Interviewer: What are we starting from?

The target is a formylmethanofuran dehydrogenase subunit E domain-containing protein from a Coatesbacteria bacterium: MKWQRIPVDDIQVVYKRAVGFHGHSGPYLALGVVVGLYGLKKIGSTGYSGIEVVVRCRGNTPDTCFIDGLQVATGCTMGKRNLTWREGDGLSAEFRSGDKHIKFRVIDEYEEMAKNCPDYESGLEIVEEILNTSPEEIVEVIN

The binder is this nanobody: QVQLQESGGGLVQPGGSLRLSCAASGTNLSRKWVGWYRQAPGKERELVASILPRGKPLYAESVEGRFTISRDNVKNTLYLQMNSLKPEDTAMYYCRDFRTESWGQGTQVTVSS

A model of the two together, with the target as the first chain:
């Protein structure tokens, strides 16, 4: 089987796809794309197949928009059964590919930034902030 | 070791102005998400203004057009210019560096009719 490839070096293209899937732009969607692309790079995957993702976030909107960002950015989906959501505080994702395993969380500063979004236009400014920030400044590796 | 020192509060009549300052030490306020919260008696702290790491200011709807946040990177100081003050603005005001989770002691703003 020949899988497509996630363009892991072009966050703007991937984010545009995410907005197309999700229906609108927002900070949690953007954080999901950042974590997803960074996870693919760190685990050495081109997405869609051969990789599994476990995402943790609170089970309410807007937090769950993080899941949509991860699905689009990784090609891991409920339909392919290689993405699973679990209830939890914060925003985190665990990536597995073969015997490789890595887990990230969004640092508190950026999660708080997404939570304290007062309106849609401010949300777009926060999205621009997230998409133009190095992922190493947004996420941290956890056990 | 991170210390945030708020100043500039006081008693002012409705329609008046105040400028709050937050001097920081042990942390650098530049290129970070920083902002001002306020807390009225019996209420939760609420974010009223912030500056995103790349410099874009954001405001709560209740203060937009009346408050202006700014940052002096040379002095490592955050400011809040508050104009057209209302009794509803009465609160203890705190600055915050969101990365360190530190809070200062705050500065009281009282707008009395």
């Amino acid at each position: 089987m020949k899988w497509q490839r996630i363009p892991v070096d072009d966050i703007q293209v991937v984010y545009k796809r995410a907005v197309g899937f999700h229906g609108h732009s927002g900070p949690y969607l953007a954080l999901g794309v950042v974590v997803g692309l960074y996870g693919l790079k760190k685990i050495g995957s081109t997405g869609y197949s051969g990789i599994e993702v476990v995402v943790r976030c609170r089970g309410n909107t807007p937090d769950t928009c993080f899941i949509d960002g991860l699905q689009v950015a990784t090609g891991c989906t409920m339909g392919k059964r290689n993405l699973t959501w679990r209830e939890g505080d914060g925003l985190s994702a665990e990536f597995r590919s073969g015997d490789k395993h890595i887990k990230f969380r969004v640092i508190d500063e950026y999660e708080e930034m997404a939570k304290n979004c007062p309106d849609y236009e401010s949300g777009l400014e926060i999205v621009e902030e997230i998409l133009n920030t190095s992922p190493e400044e947004i996420v941290e590796v956890i056990n | 070791q991170v210390q945030l020192q708020e100043s500039g509060g006081g008693l002012v009549q409705p329609g008046g102005s105040l400028r709050l300052s937050c001097a920081a030490s042990g942390t650098n306020l530049s290129r970070k998400w920083v902002g001002w919260y306020r807390q009225a008696p019996g209420k939760e702290r609420e974010l009223v203004a912030s500056i995103l790491p790349r410099g874009k200011p954001l405001y709560a709807e209740s203060v937009e057009g009346r408050f202006t946040i700014s940052r002096d990177n040379v002095k490592n100081t955050l400011y809040l210019q508050m104009n057209s003050l209302k009794p509803e603005d009465t609160a203890m005001y705190y600055c915050r560096d969101f990365r360190t989770e530190s809070w200062g002691q705050g500065t009281q703003v009282t707008v009395s009719s």

Designer: Both the structures and the effect of each swap come from computer prediction, not measurement. Numbering runs sequentially along each chain, without an antibody scheme; here, residues from 108 upward are the target's and lower ones the binder's.

The nanobody sits on an acidic, mostly helical surface. Trp33 in CDR1 and Leu52, Pro53 and Leu58 in CDR2 cover a patch around the target's Met113 and Ile126. Lys56 and Arg99 form salt bridges with Glu125 and Glu109, while Glu64 and Glu101 lie near like charges, Asp119 and Asp108.

Interviewer: What does a mutant with Arg54Ser and Glu101Tyr do?

Designer: Arg54 in CDR2 holds Glu129 and Asn132, and Glu101 in CDR3 faces Asp108. The mutant ranks lower. Ser54 hydrogen-bonds to Glu129 and Tyr101 to Asp108, but contacts with Asn132, Asn116 and Ile126 are lost, which may outweigh those gains.

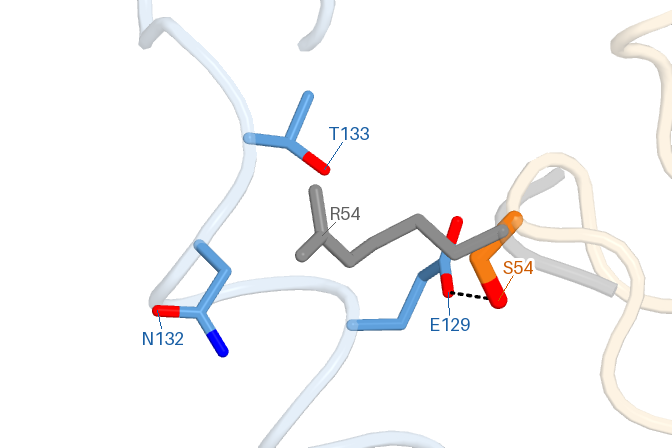
Arg54Ser near the target's Glu129 and Asn132, with the old side chain gray, the new one orange and target residues blue. Here and below, any dashes link polar atoms that lie close in one sampled model; some don't hold up in repeat predictions, and the text doesn't count them.

Interviewer: And Arg54Glu, Leu58Pro and Tyr59Leu?

Designer: Besides Arg54's contacts, Leu58 rests on Ser122 and Ile126, and Tyr59 grazes Pro118. Computed binding drops sharply, with no reliable pose. Glutamate may repel Glu129, and proline may distort the backbone.

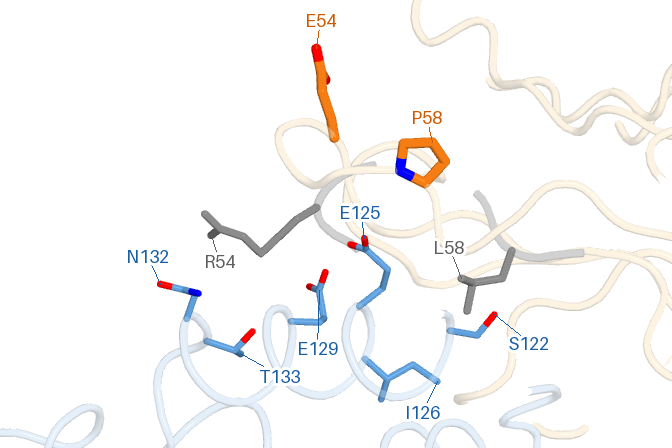
Arg54Glu and Leu58Pro laid onto the earlier pose, near Ser122, Ile126 and Glu129.

Interviewer: What about Lys32Gly with Glu101Gln?

Designer: Lys32 in CDR1 only brushes Glu109, and Glu101 still faces Asp108. This comes out ahead in the prediction, becoming the best design so far. Gln101 hydrogen-bonds to Glu112, and Phe98 now rests against that glutamate too. Removing a repulsive charge plausibly helps, though the two swaps aren't tested separately.

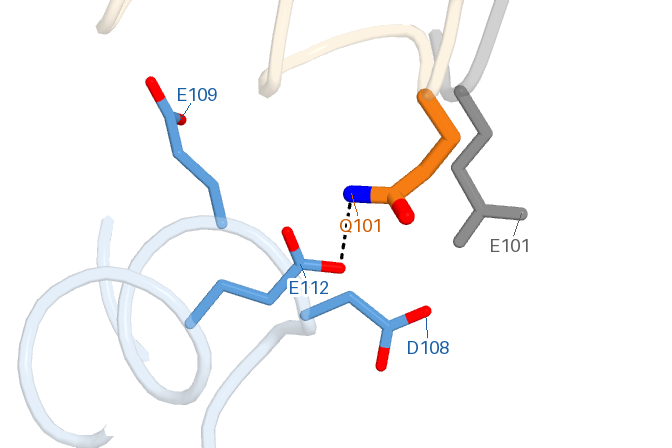
Glu101Gln beside Asp108, Glu109 and Glu112.

Interviewer: Keeping both, what happens with Trp33Tyr?

Designer: Trp33 lies against Glu109, Glu112 and Met113, with a backbone hydrogen bond to Glu109. The swap is predicted to be helpful and is carried forward. Tyr33 keeps the Glu109 and Met113 contacts and adds a hydrogen bond to Asn116, although Lys56 loses its salt bridge. A ring tipped with a hydroxyl seems to suit this partly polar spot.

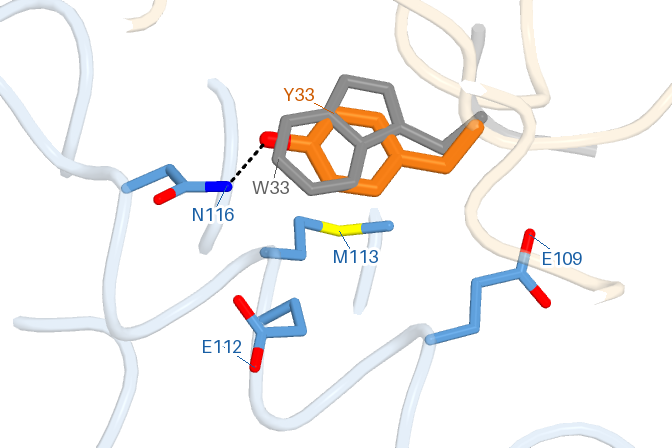
Trp33Tyr among Glu109, Met113 and Asn116.

Interviewer: How do Leu52Arg, Arg54Ser and Leu58Arg fare?

Designer: The leucines flank Ile126, Leu52 also reaches Met113, and Arg54 contacts Glu129. The mutant ranks far lower and has no dependable placement. Even on an acidic target, arginines probably make poor substitutes over a hydrophobic patch.

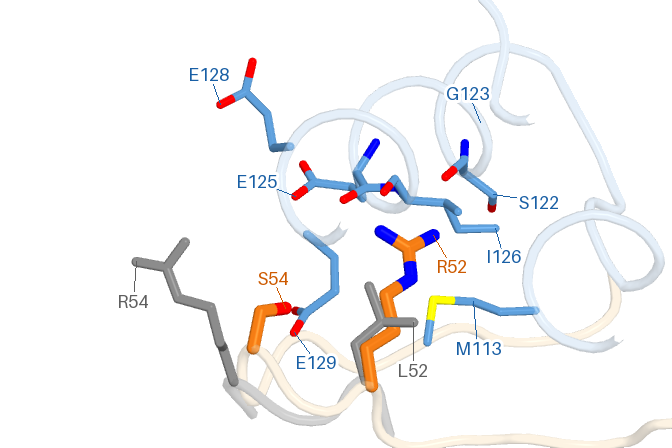
Leu52Arg and Arg54Ser laid onto the earlier pose, near Met113, Ile126 and Glu129.

Interviewer: And Pro53Asn with Arg54Gln?

Designer: Pro53 nestles against Met113 and Glu129, and Arg54 against Glu129 and Asn132. Computed binding goes down steeply. Asn53 hydrogen-bonds to Tyr110 and Glu129, and Gln54 to the Glu125 backbone, but position 53 leaves Met113. The new bonds may not repay the loss of proline's packing and rigidity.

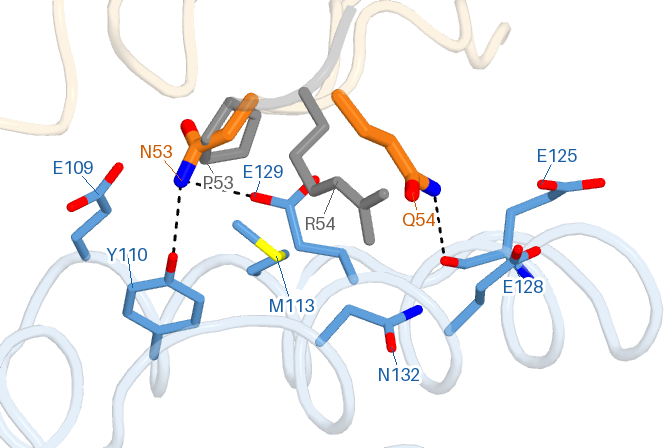
Pro53Asn and Arg54Gln near Tyr110, Met113, Glu125 and Glu129.

Interviewer: What of Tyr33His, Tyr59Gly and Arg99Pro?

Designer: Tyr33 spans Glu109, Met113 and Asn116, Tyr59 skims Pro118, and Arg99 in CDR3 leans on Glu109. The prediction puts this far behind. His33 keeps its packing but lacks the Asn116 bond, and the binder's Glu61 comes near Asp119. Either could contribute, as could glycine and proline altering the backbone.

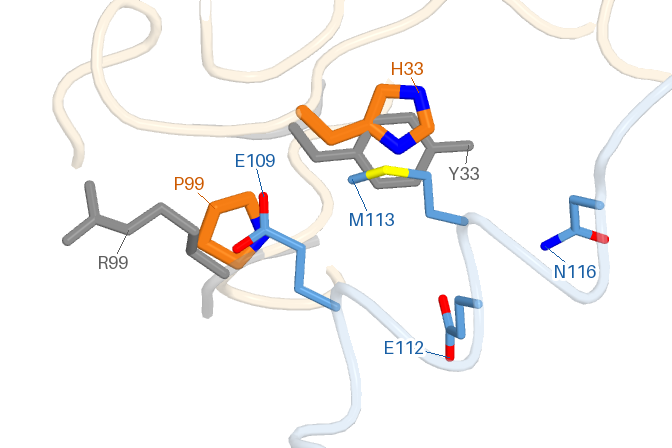
Tyr33His and Arg99Pro near Glu109, Met113 and Asn116.

Interviewer: Asn28Thr alone?

Designer: Asn28 in CDR1 has no lasting contact with the target. The swap is predicted to be harmless, ranking about level, and isn't kept. Thr28 stays clear of the target too, and Lys56 regains its bridge to Glu125 without evident benefit.

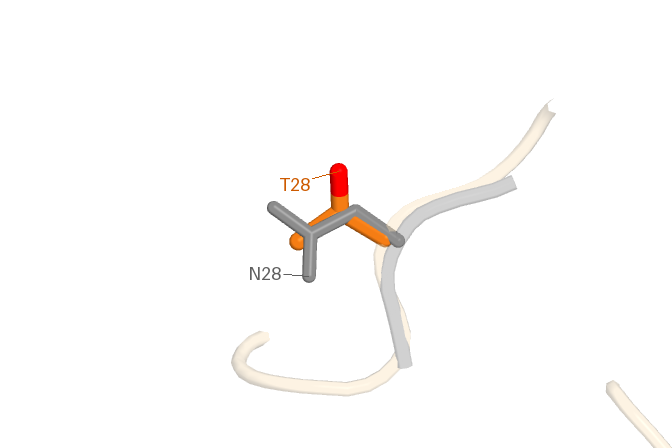
Asn28Thr, with no target residue near enough to draw.

Interviewer: What about Gly32Asn with Tyr33Asn?

Designer: Gly32 just grazes Glu109, while Tyr33 covers Met113 and bonds to Asn116. The pair is predicted to be very harmful. Asn33 still touches Glu109 and Met113 but misses Asn116. Arg96 and Arg99 gain salt bridges, which apparently can't compensate.

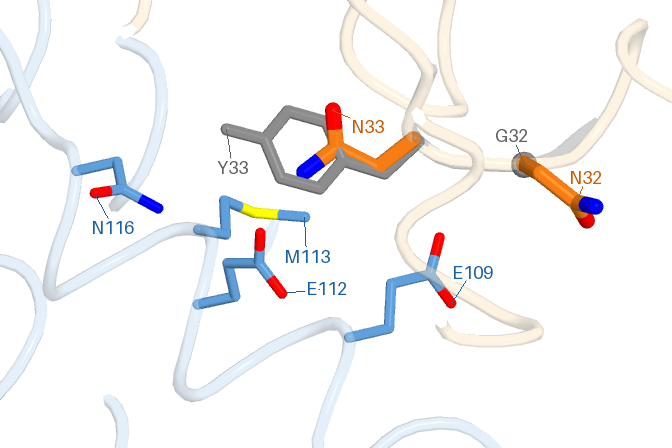
Gly32Asn and Tyr33Asn near Glu109, Met113 and Asn116.

Interviewer: And Tyr33Phe with Pro53Leu?

Designer: Both original residues touch Met113. This ranks much lower, and its pose is uncertain. Phenylalanine lacks tyrosine's hydroxyl, and leucine is bulkier and more flexible than proline; either could be responsible.

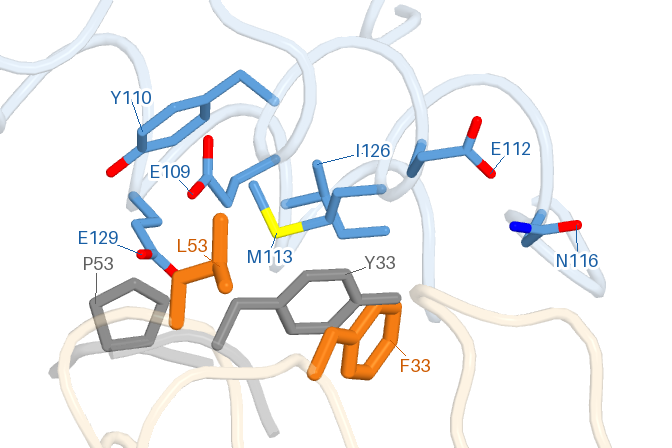
Tyr33Phe and Pro53Leu around Met113, Asn116 and Glu129.

Interviewer: How about Tyr33Gln, Leu58Arg and Arg99Ser?

Designer: Tyr33 and Arg99 meet Glu109, and Leu58 lies along Ser122, Glu125 and Ile126. Computed binding falls a long way, leaving no trustworthy pose. Losing the ring and the leucine together probably weakens packing on both Met113 and Ile126.

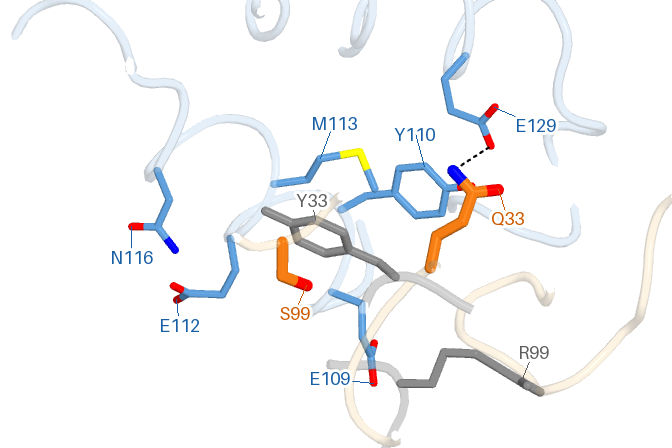
Tyr33Gln and Arg99Ser near Glu109, Met113 and Asn116.

Interviewer: Gly32Ser, Tyr33Asp and Phe98Tyr?

Designer: All three positions border Glu109, and Phe98 in CDR3 also lies on Glu112. The mutant comes out far behind, without a settled pose. An aspartate near those glutamates is a likely culprit, though the other swaps can't be cleared.

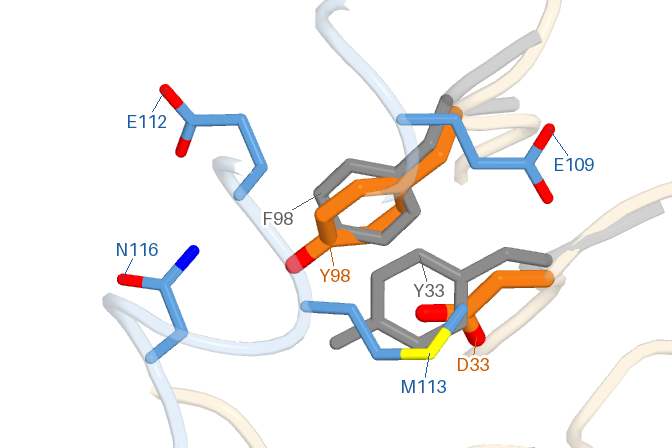
Tyr33Asp and Phe98Tyr near Glu109 and Glu112.

Interviewer: What do Tyr33Glu, Leu52Val and Arg99Lys do?

Designer: Tyr33 and Leu52 share Met113, and Arg99 touches Glu109. Together the swaps are predicted to be strongly harmful, and the binder's placement is unclear. Glutamate brings a like charge toward Glu109, and valine may be too short to span Met113 and Ile126.

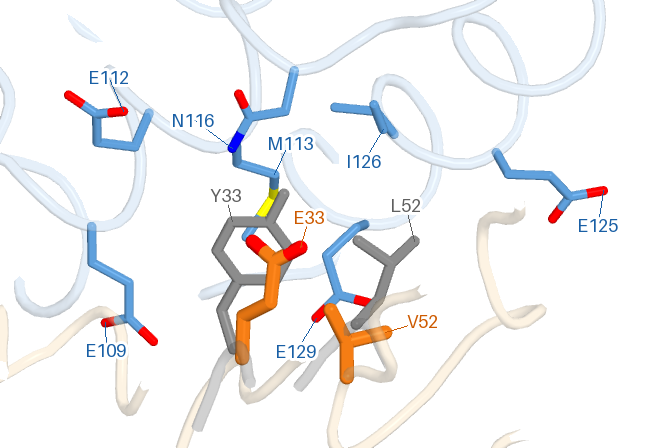
Tyr33Glu and Leu52Val laid onto the earlier pose, near Glu109, Met113 and Ile126.

Interviewer: And Tyr33Arg, Leu52Asp and Pro53Arg?

Designer: These positions all press on Met113. The ranking is far lower, with no convincing pose. Surrounding a methionine with charges presumably costs hydrophobic contact and strips water from groups that need it.

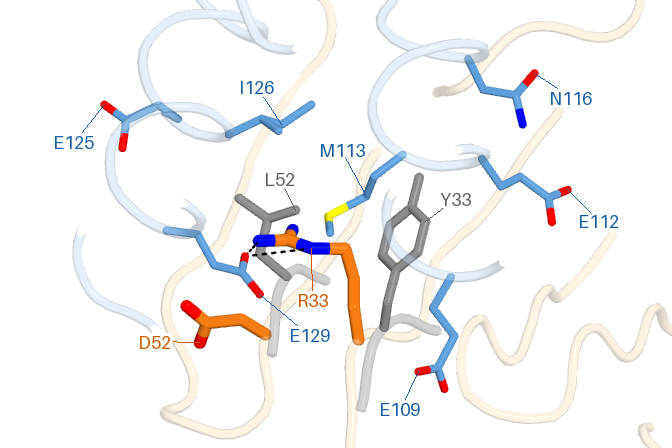
Tyr33Arg and Leu52Asp around Met113, Glu125 and Ile126.

Interviewer: What happens with Arg31Lys, Pro53Ser and Gln101Lys?

Designer: Arg31 in CDR1 has no steady partner, Pro53 touches Met113 and Glu129, and Gln101 rests on Asp108. Computed binding goes well down. Lys101 forms a salt bridge with Asp108 and Ser53 hydrogen-bonds to Glu129, but position 53 again leaves Met113, which may matter more.

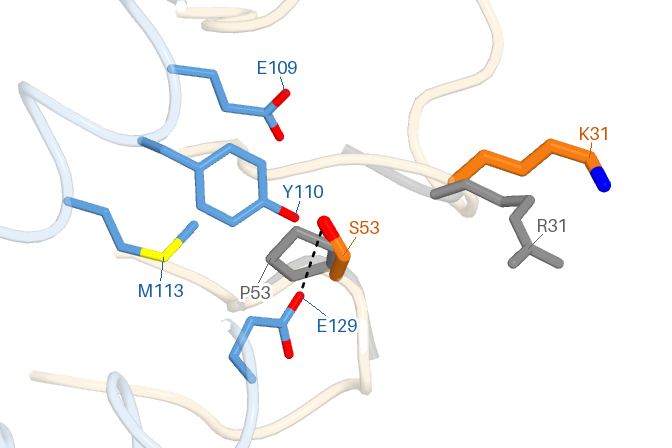
Pro53Ser and Arg31Lys near Glu109, Met113 and Glu129.

Interviewer: Phe98Lys by itself?

Designer: Phe98 lies against Glu109 and Glu112. This single swap ranks far lower and yields no reliable pose. Lysine would complement their charge, so the ring's shape, or its support of the loop, seems to count for more.

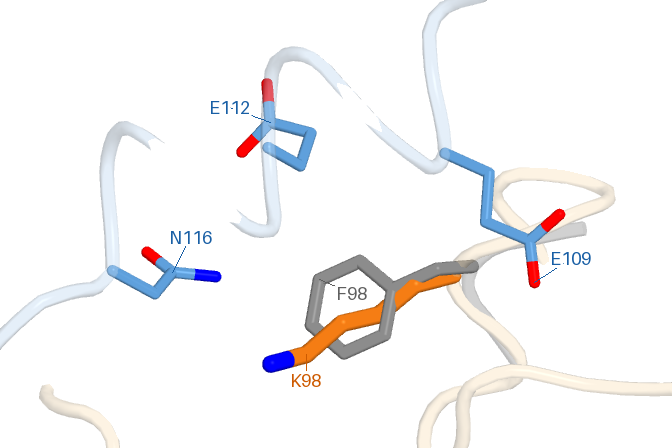
Phe98Lys laid onto the earlier pose, near Glu109 and Glu112.

Interviewer: What about Asn28Thr, Gly32His and Arg54Asn?

Designer: Asn28 is off the interface, Gly32 brushes Glu109, and Arg54 contacts Glu129 and Asn132. Computed binding goes up, making this the best design so far. Asn54 keeps the backbone bond to Glu129 and adds a side-chain one, while Thr28 and His32 contribute little direct contact. Salt bridges appear from Arg31 to Glu129 and Glu137, Arg96 to Glu112, and Arg99 to Glu109. Asn28Thr was neutral alone, which points toward the other two without separating them.

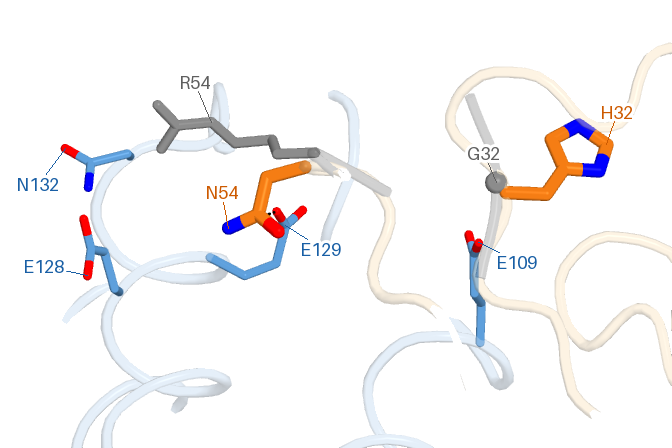
Arg54Asn and Gly32His near Glu109, Glu129 and Asn132.

Interviewer: From there, Arg31Lys, Leu52Phe and Lys56Arg?

Designer: Arg31 bridges to Glu129 and Glu137, Leu52 covers Met113, Glu125 and Ile126, and Lys56 pairs with Glu125. The mutant falls far behind in the prediction. The binder shifts: Phe52 leaves Met113 for Pro118, and Lys31 makes neither bridge, although Arg56 holds Glu125. The larger ring may push the binder out of place.

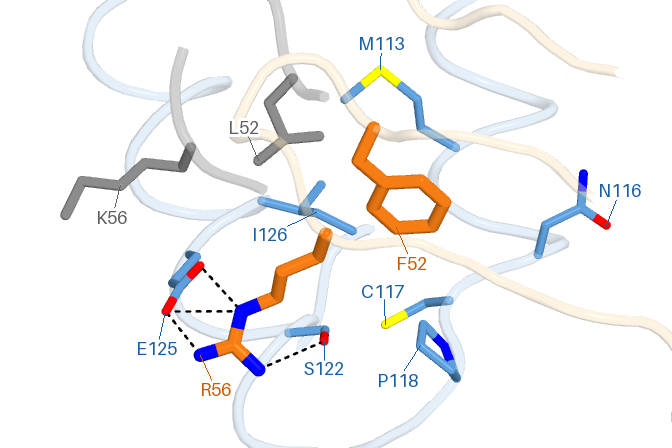
Leu52Phe and Lys56Arg near Met113, Pro118, Glu125 and Ile126.

Interviewer: Which design is best overall?

Designer: The one carrying Asn28Thr, Lys32His, Trp33Tyr, Arg54Asn and Glu101Gln. It ranks far above the start, with a confidently predicted interface: QVQLQESGGGLVQPGGSLRLSCAASGTTLSRHYVGWYRQAPGKERELVASILPNGKPLYAESVEGRFTISRDNVKNTLYLQMNSLKPEDTAMYYCRDFRTQSWGQGTQVTVSS

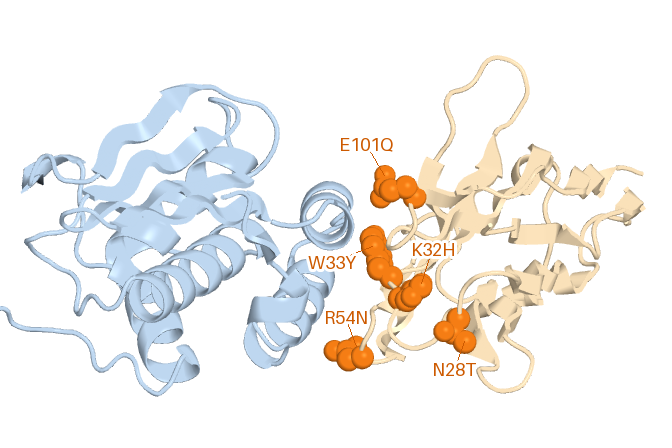
The whole final complex, target pale blue and binder pale orange, with side chains that differ from the start as orange spheres.

Interviewer: So what does this target want?

Designer: The predictions favor snug packing over its Met113 and Ile126, supplied by the binder's Leu52, Pro53 and Leu58, plus a tyrosine at 33 that reaches Asn116 and a phenylalanine at 98 against Glu109 and Glu112. Around that core, they favor neutral amides at 54 and 101, and positive side chains at 31, 56, 96 and 99 to meet the target's glutamates.

They disfavor charges in the core, acids facing the target's acids, and trading packing for extra polar contacts. Only Trp33Tyr and Phe98Lys isolate an interface position, so the other preferences are more tentative.